User: The target is a YlbF family regulator from the Terrabacteria group, possibly a single domain of it: MNNIKVKIDELIDLISKQSEITRFNEIVKAMEQNELINDKITQLRKYQQKMVIYEAKGNQVPEEAQKHYDELYNELLEIPLYNEYMLLLEEINNLYQDIINIIEQELNKDINREVFGMDES

The starting nanobody, numbered sequentially like the target, is: QVQLQESGGGLVQAGGSLRLSCAASGTTFIPIPEGWYRQAPGKEREFVATIIHEYQDDYADSVKGRFTISRDNAKNTVYLQMNSLKPEDTAVYYCAVEVVSKPFKLYWGQGTQVTVSS

This is the structural model for those sequences.
Amino acid sequence: MNNIKVKIDELIDLISKQSEITRFNEIVKAMEQNELINDKITQLRKYQQKMVIYEAKGNQVPEEAQKHYDELYNELLEIPLYNEYMLLLEEINNLYQDIINIIEQELNKDINREVFGMDES
Amino acid sequence: QVQLQESGGGLVQAGGSLRLSCAASGTTFIPIPEGWYRQAPGKEREFVATIIHEYQDDYADSVKGRFTISRDNAKNTVYLQMNSLKPEDTAVYYCAVEVVSKPFKLYWGQGTQVTVSS
Repeated sequence: MNNIKVKIDELIDLISKQSEITRFNEIVKAMEQNELINDKITQLRKYQQKMVIYEAKGNQVPEEAQKHYDELYNELLEIPLYNEYMLLLEEINNLYQDIINIIEQELNKDINREVFGMDES
Repeated sequence: QVQLQESGGGLVQAGGSLRLSCAASGTTFIPIPEGWYRQAPGKEREFVATIIHEYQDDYADSVKGRFTISRDNAKNTVYLQMNSLKPEDTAVYYCAVEVVSKPFKLYWGQGTQVTVSS
């Protein structure tokens, strides 16, 4: 086993302990029990399914269906618990992207070292 | 840009089981709503199952109790477990991901064939 796998395992452990991940899981459980959120998601899903079928046929999605979908989505975002869920999703995506960028930069350093006769790791 | 790859299709006898996978790749890591659709020859594409926000799932009436959708966030993969398969389930199965945006935008996989023989 090499140092790359060890560092990846260490990174995965650190990621799993980030407060964003822990808080996300707590919010998901709270949303499972929230009837208002679940009713609105159910309504939103019905409009999603209708719009998907139009797109699958190559037809333009009806403007009224798009408007109803947008209204339901905005109503969901006004519910504090759901709004926090969406904000945490954005934070998690930013964290994940930052980590990927750092990993890519580190990998590029190792590749450049090998190409130009650098020290073996 | 999100890319979707289905796998796990094949030929199976009636009463059998298959597990489809939809792996998502691209520049995003979000548990976004994902769904399964299917299209039999000469038929319109129809809804099969969806999973929203890690916890809310829904099924077409024709598959309730036989199909189960689930998500593995670590692999960014959505699964469709299909049990008690019937010849009527024969179709190309597609996964789809909605990007919440204005206008509504949808990404499809290439599809995987499921054939259920009598």

Advisor: All structures here, and all verdicts on whether an edit helps, hurts or preserves binding, are computed rather than measured.

User: What does Ile30Leu do in the binder's CDR1?

Advisor: Predicted binding is essentially unchanged. Ile30 rests against the target's Asn93, whereas leucine, the same size but branched differently, only grazes the target's Leu89. The starting design stays the parent.

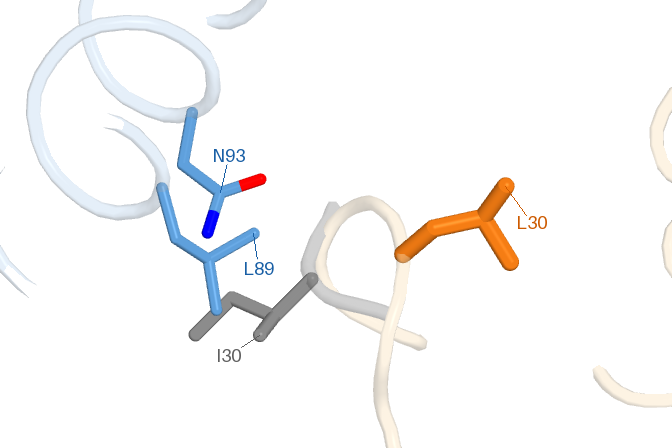
Ile30Leu beside target Leu89 and Asn93, with the old side chain gray, the new one orange and target residues blue. The close-ups each come from a single predicted structure, whose polar contacts are dashed; the text counts only contacts that most of the models share.

User: And Thr28Ser, in the same loop?

Advisor: This variant has about the same predicted affinity as the parent. Thr28 only brushes the target's Asn93, and serine, a methyl group smaller, makes no lasting contact. Binder Ile30 also leaves Asn93, at no evident cost. The edit is not kept.

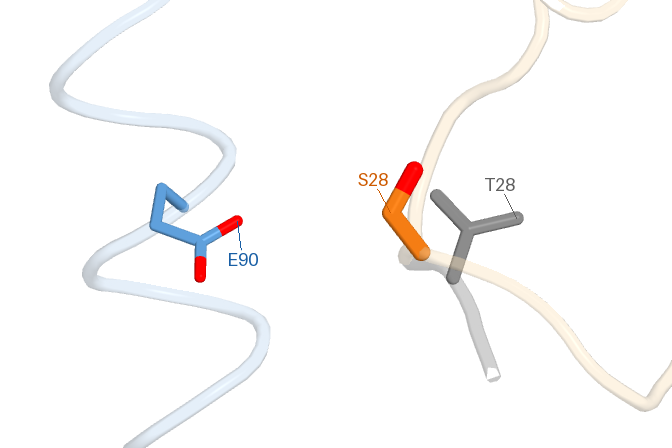
Thr28Ser near target Glu90, with the old binder laid onto the new pose.

User: What about Pro103Ser in CDR3?

Advisor: Predicted binding holds level, so the parent stays. Proline lightly touches the target's Gln66, and the more flexible serine skims Gln66, Tyr69 and Asp70. Binder His53 and Val100 gain contacts with target Met31 and Met86 respectively, while binder Lys102 loses target Asp70.

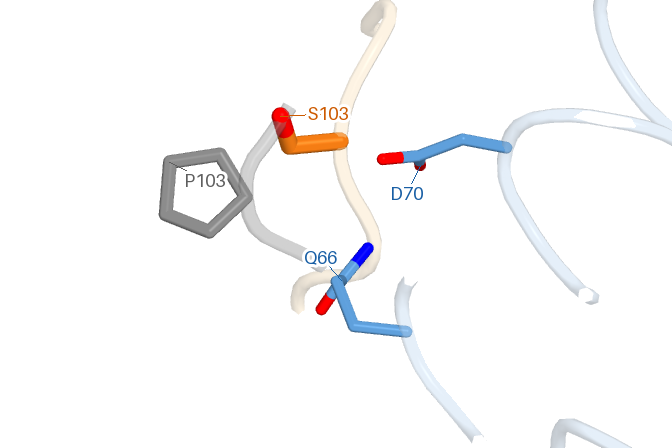
Pro103Ser with target Gln66 and Asp70, the old binder superimposed on the new pose.

User: How does Thr27His in CDR1 fare?

Advisor: It makes no real difference to predicted affinity and is set aside. Thr27 has no stable contact, while histidine lies against the target's Ile100 and forms a backbone hydrogen bond with its Gln97. Binder Val100 also reaches target Met86. The added contacts do not explain the flat result.

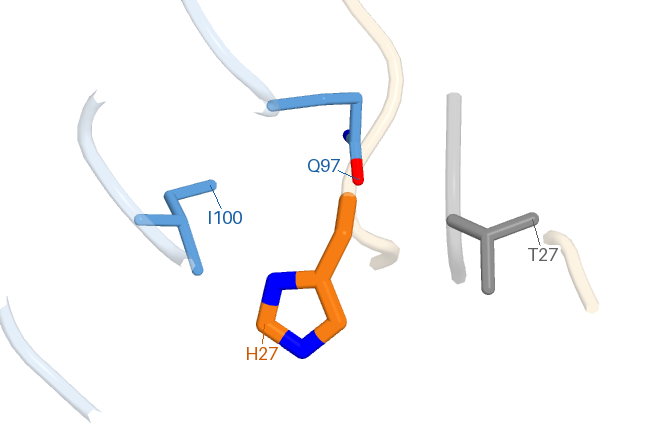
Thr27His with target Gln97 and Ile100.

User: What happens with Phe104Trp in CDR3?

Advisor: Predicted binding stays much the same. Phenylalanine sits against the target's Met51 and Glu55, and the larger tryptophan ring adds Val52 and Tyr69, while binder Ile30 loses target Asn93. Covering more surface here brings no apparent benefit, and the parent keeps Phe104.

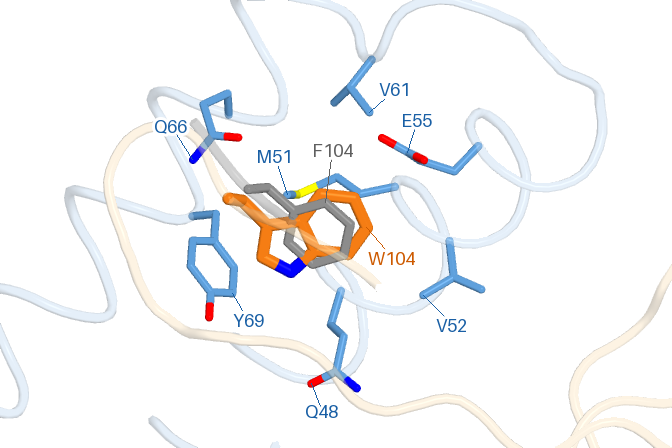
Phe104Trp among target Met51, Val52, Glu55 and Tyr69.

User: Back in CDR1, what about Thr28Phe?

Advisor: Predicted affinity is roughly unchanged, and the edit is dropped. Threonine grazes the target's Asn93, but the phenylalanine cannot be placed reliably, so what its ring touches is uncertain.

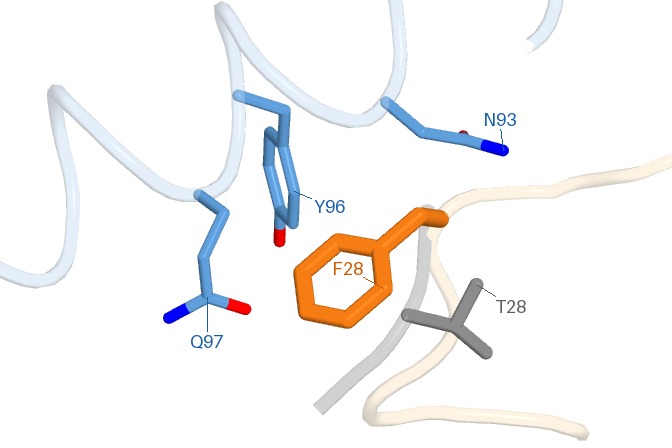
Thr28Phe near target Asn93, Tyr96 and Gln97.

User: And Tyr55Ile in CDR2?

Advisor: Again predicted binding is about even with the parent, which stays. Tyrosine lies across the target's Val28, Met31 and Glu32, while isoleucine keeps Met31 and meets Tyr85. Binder Ile30 and Lys102 lose target Asn93 and Asp70 respectively. A nonpolar side chain against Met31 may be enough here, with or without a ring.

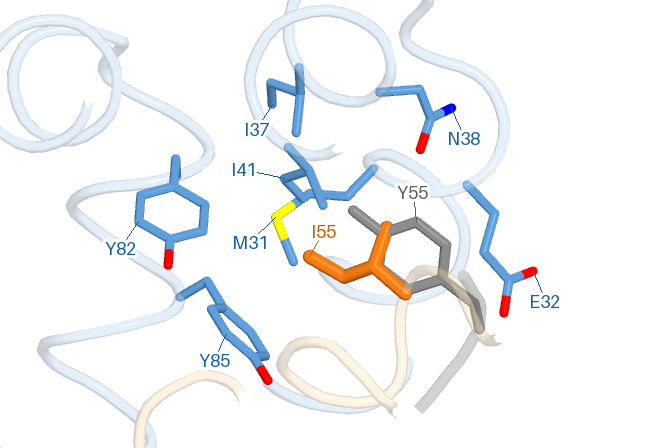
Tyr55Ile with target Met31, Glu32 and Tyr85.

User: What does Phe104Gly do?

Advisor: Predicted binding is improved, and this variant becomes the parent. The ring's contacts with the target's Met51 and Glu55 disappear, and glycine makes a backbone hydrogen bond with its Gln48.

The effects spread: binder Glu98 gains a salt bridge with target Arg45, binder His53 meets target Met31, and binder Thr28 settles against target Asn93. Meanwhile binder Ile30, Tyr55 and Val100 lose target Asn93, Val28 and Tyr73 respectively. Removing the bulk and freeing the backbone plausibly lets the nanobody seat itself better, which enlarging the ring to tryptophan would not allow.

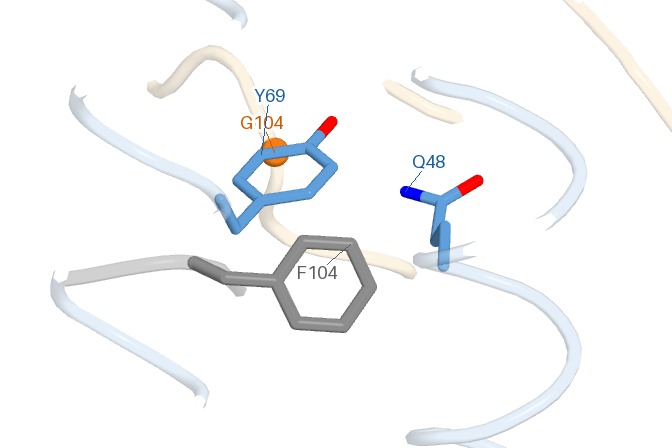
Phe104Gly with target Gln48 and Tyr69, the old binder overlaid on the new pose.

User: On that parent, what about Thr28Ile?

Advisor: There is no appreciable change in predicted affinity. Thr28 now hydrogen-bonds to the target's Asn93 and leans on both Asn93 and Tyr96. Isoleucine lacks the hydroxyl and only skims them, while binder Tyr55 regains target Val28. That hydrogen bond appears dispensable, though the parent retains threonine.

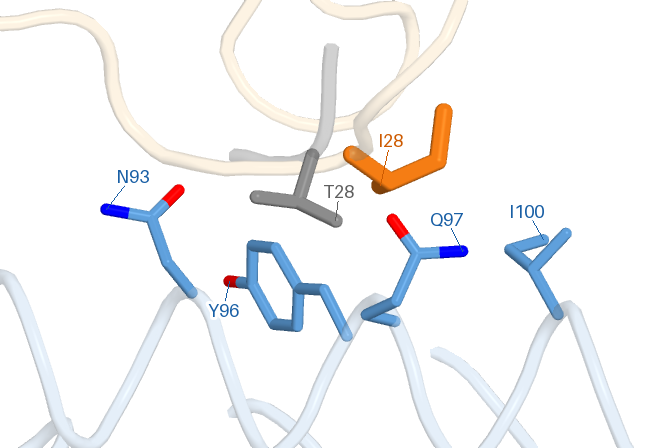
Thr28Ile with target Asn93 and Tyr96.

User: How about Gln56Leu in CDR2?

Advisor: Predicted affinity is higher, and the edit is carried forward alongside Gly104. Glutamine hydrogen-bonds to the target's Thr42. Leucine gives that up and nestles against its Asn38 and Ile41. Covering the nonpolar Ile41 is probably worth more than a surface hydrogen bond that water can replace.

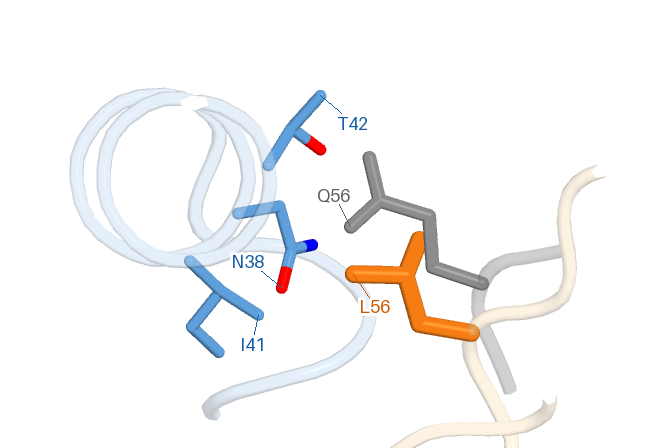
Gln56Leu with target Asn38, Ile41 and Thr42.

User: What follows from Glu98Lys in CDR3?

Advisor: Predicted binding is reduced, so Glu98 stays. Glutamate forms a salt bridge with the target's Arg45 and hydrogen bonds with its Gln48 and Tyr69. Lysine retains only a glancing contact with Tyr69, and the pose shifts.

Binder Asp58 switches its salt bridge from target Lys46 to Arg45, and binder Thr50 gains contact with that arginine as binder Pro33 loses it. Binder Phe29 also leaves target Tyr96. The likely cause is that a favorable charge pair is replaced by a positive charge near Arg45.

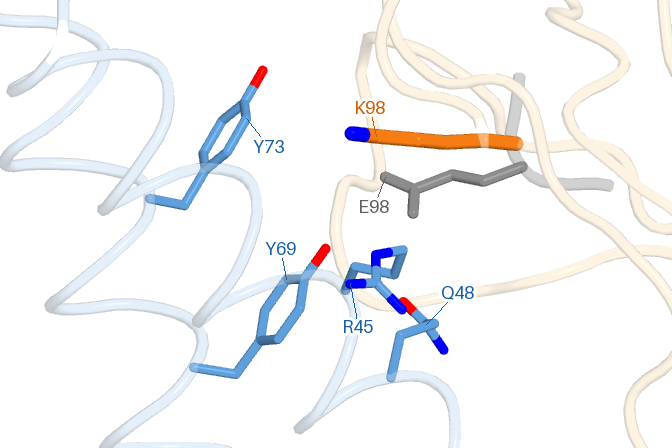
Glu98Lys with target Arg45, Gln48 and Tyr69.

User: What does Ile30Leu do on the current parent?

Advisor: It leaves predicted binding about where it is. Here isoleucine and leucine both rest on the target's Leu89, so the nonpolar contact is preserved. Ile30 remains in the parent.

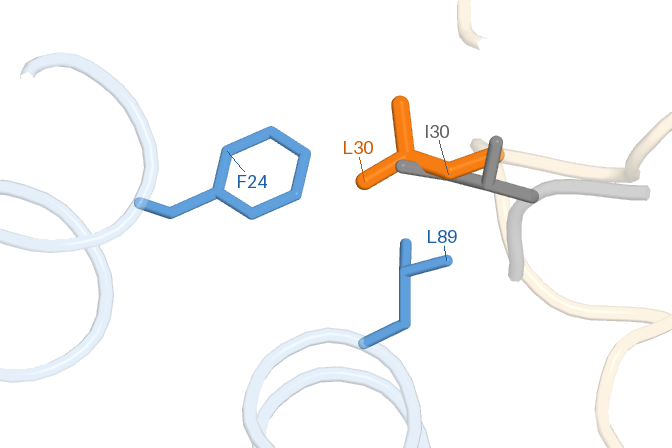
Ile30Leu with target Phe24 and Leu89.

User: And Gly104Tyr?

Advisor: This variant has lower predicted affinity and is discarded. Glycine in this parent only brushes the target's Gln48 and Tyr69, whereas tyrosine presses against both, plus Met51 and Glu55. Binder Val100 and Lys102 gain target Tyr73, and Lys102 also regains target Asp70.

However, binder Pro33, His53 and Tyr55 lose target Arg45, Met31 and Asn38 respectively. Together with the phenylalanine and tryptophan results, this suggests that a ring at 104 gains CDR3 contacts at the expense of fit elsewhere.

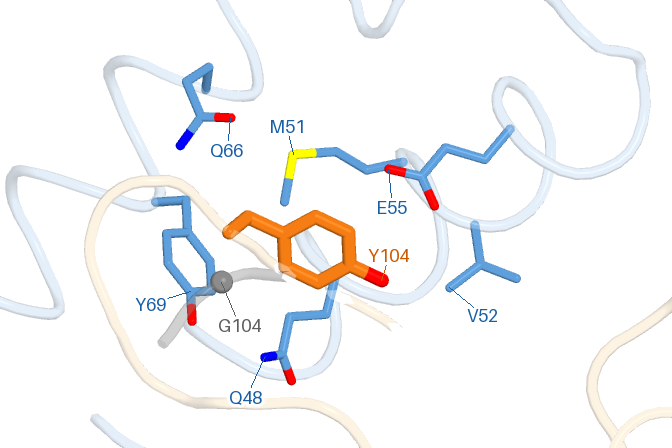
Gly104Tyr among target Gln48, Met51, Glu55 and Tyr69.

User: What about Pro33Gln in CDR1?

Advisor: The edit improves predicted binding and joins Leu56 and Gly104 in the parent. Proline lies against the target's Arg45. Glutamine keeps that contact, and its longer reach and polar amide suit the target's Gln48, with which it forms a hydrogen bond. Binder Glu98 loses its own bond to Gln48, and binder Ile30 leaves target Leu89. Glutamine may simply be the better-placed partner for Gln48, though removing proline's backbone constraint could also contribute.

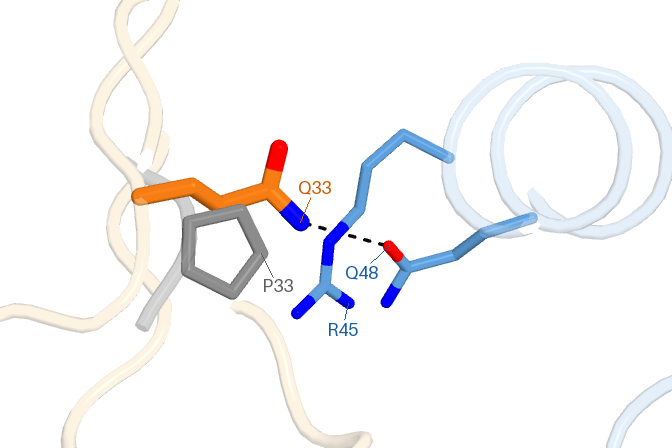
Pro33Gln with target Arg45 and Gln48.

User: How does Glu98Asp fare?

Advisor: Predicted affinity is lower, and the parent keeps glutamate. Aspartate has the same charge but is a methylene shorter. It loses the salt bridge to the target's Arg45 and only grazes Gln48 and Tyr69, while binder Ile30 regains target Leu89. Lysine also breaks this bridge, so the position seems to need both negative charge and reach.

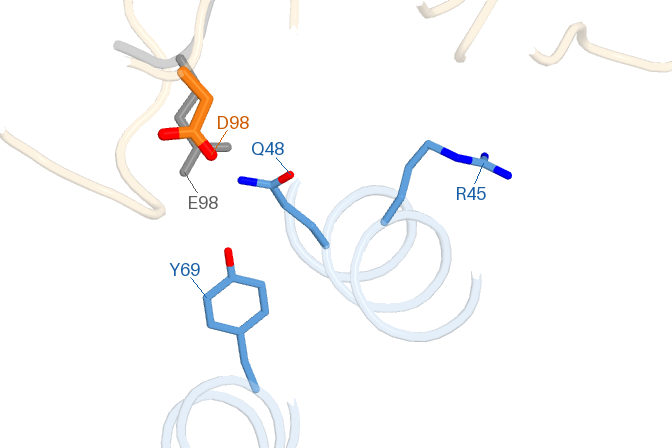
Glu98Asp with target Arg45, Gln48 and Tyr69.

User: And Ile30Val?

Advisor: Predicted binding is effectively unchanged, so the edit is not adopted. Ile30 now touches the target's Ile92, Asn93 and Tyr96, while the smaller valine touches Leu89 and Asn93. This patch seems to accept aliphatic side chains of differing shapes.

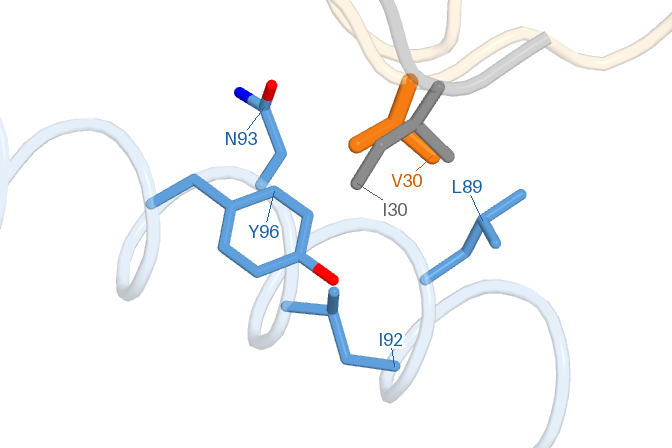
Ile30Val with target Leu89, Ile92, Asn93 and Tyr96.

User: Which design is best overall?

Advisor: The Pro33Gln/Gln56Leu/Phe104Gly variant. Its predicted binding is greatly improved over the start, although the modelled interface is only moderately confident.

Its sequence is: QVQLQESGGGLVQAGGSLRLSCAASGTTFIPIQEGWYRQAPGKEREFVATIIHEYLDDYADSVKGRFTISRDNAKNTVYLQMNSLKPEDTAVYYCAVEVVSKPGKLYWGQGTQVTVSS

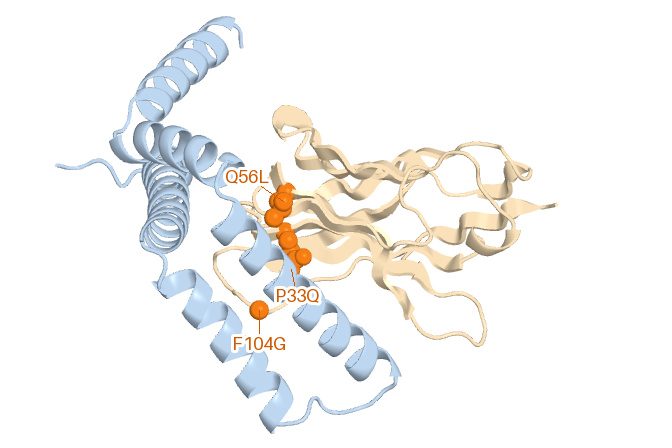
The final complex, with the target pale blue, the binder pale orange and the side chains that differ from the start as orange spheres.

User: What does this target want from a binder?

Advisor: The predictions favor a close fit around the target's Arg45 and Gln48. Binder position 98 does best with glutamate, acidic and long enough to reach Arg45, and position 33 with glutamine, which lies against Arg45 and hydrogen-bonds to Gln48. At binder position 56 they favor nonpolar leucine against target Asn38 and Ile41, and at 104 glycine.

Other modelled contacts support these, though most are not probed by an edit. In CDR2, binder Ile52 touches target Ile41 and Arg45, His53 hydrogen-bonds to target Tyr82 and Tyr85, and Asp58 pairs with target Lys46. Binder Ile32 meets target Met86, and binder Val100 meets target Leu89 and Asn93. In the framework, Tyr37 and Trp108 cover target Val52, and Glu44 forms a salt bridge with target Lys57.

Binder positions 27, 28, 30, 55 and 103 tolerate the substitutions tried, without predicted gain. The predictions argue against a shorter or positively charged side chain at 98, and against an aromatic ring at 104, even though it touches more of the target.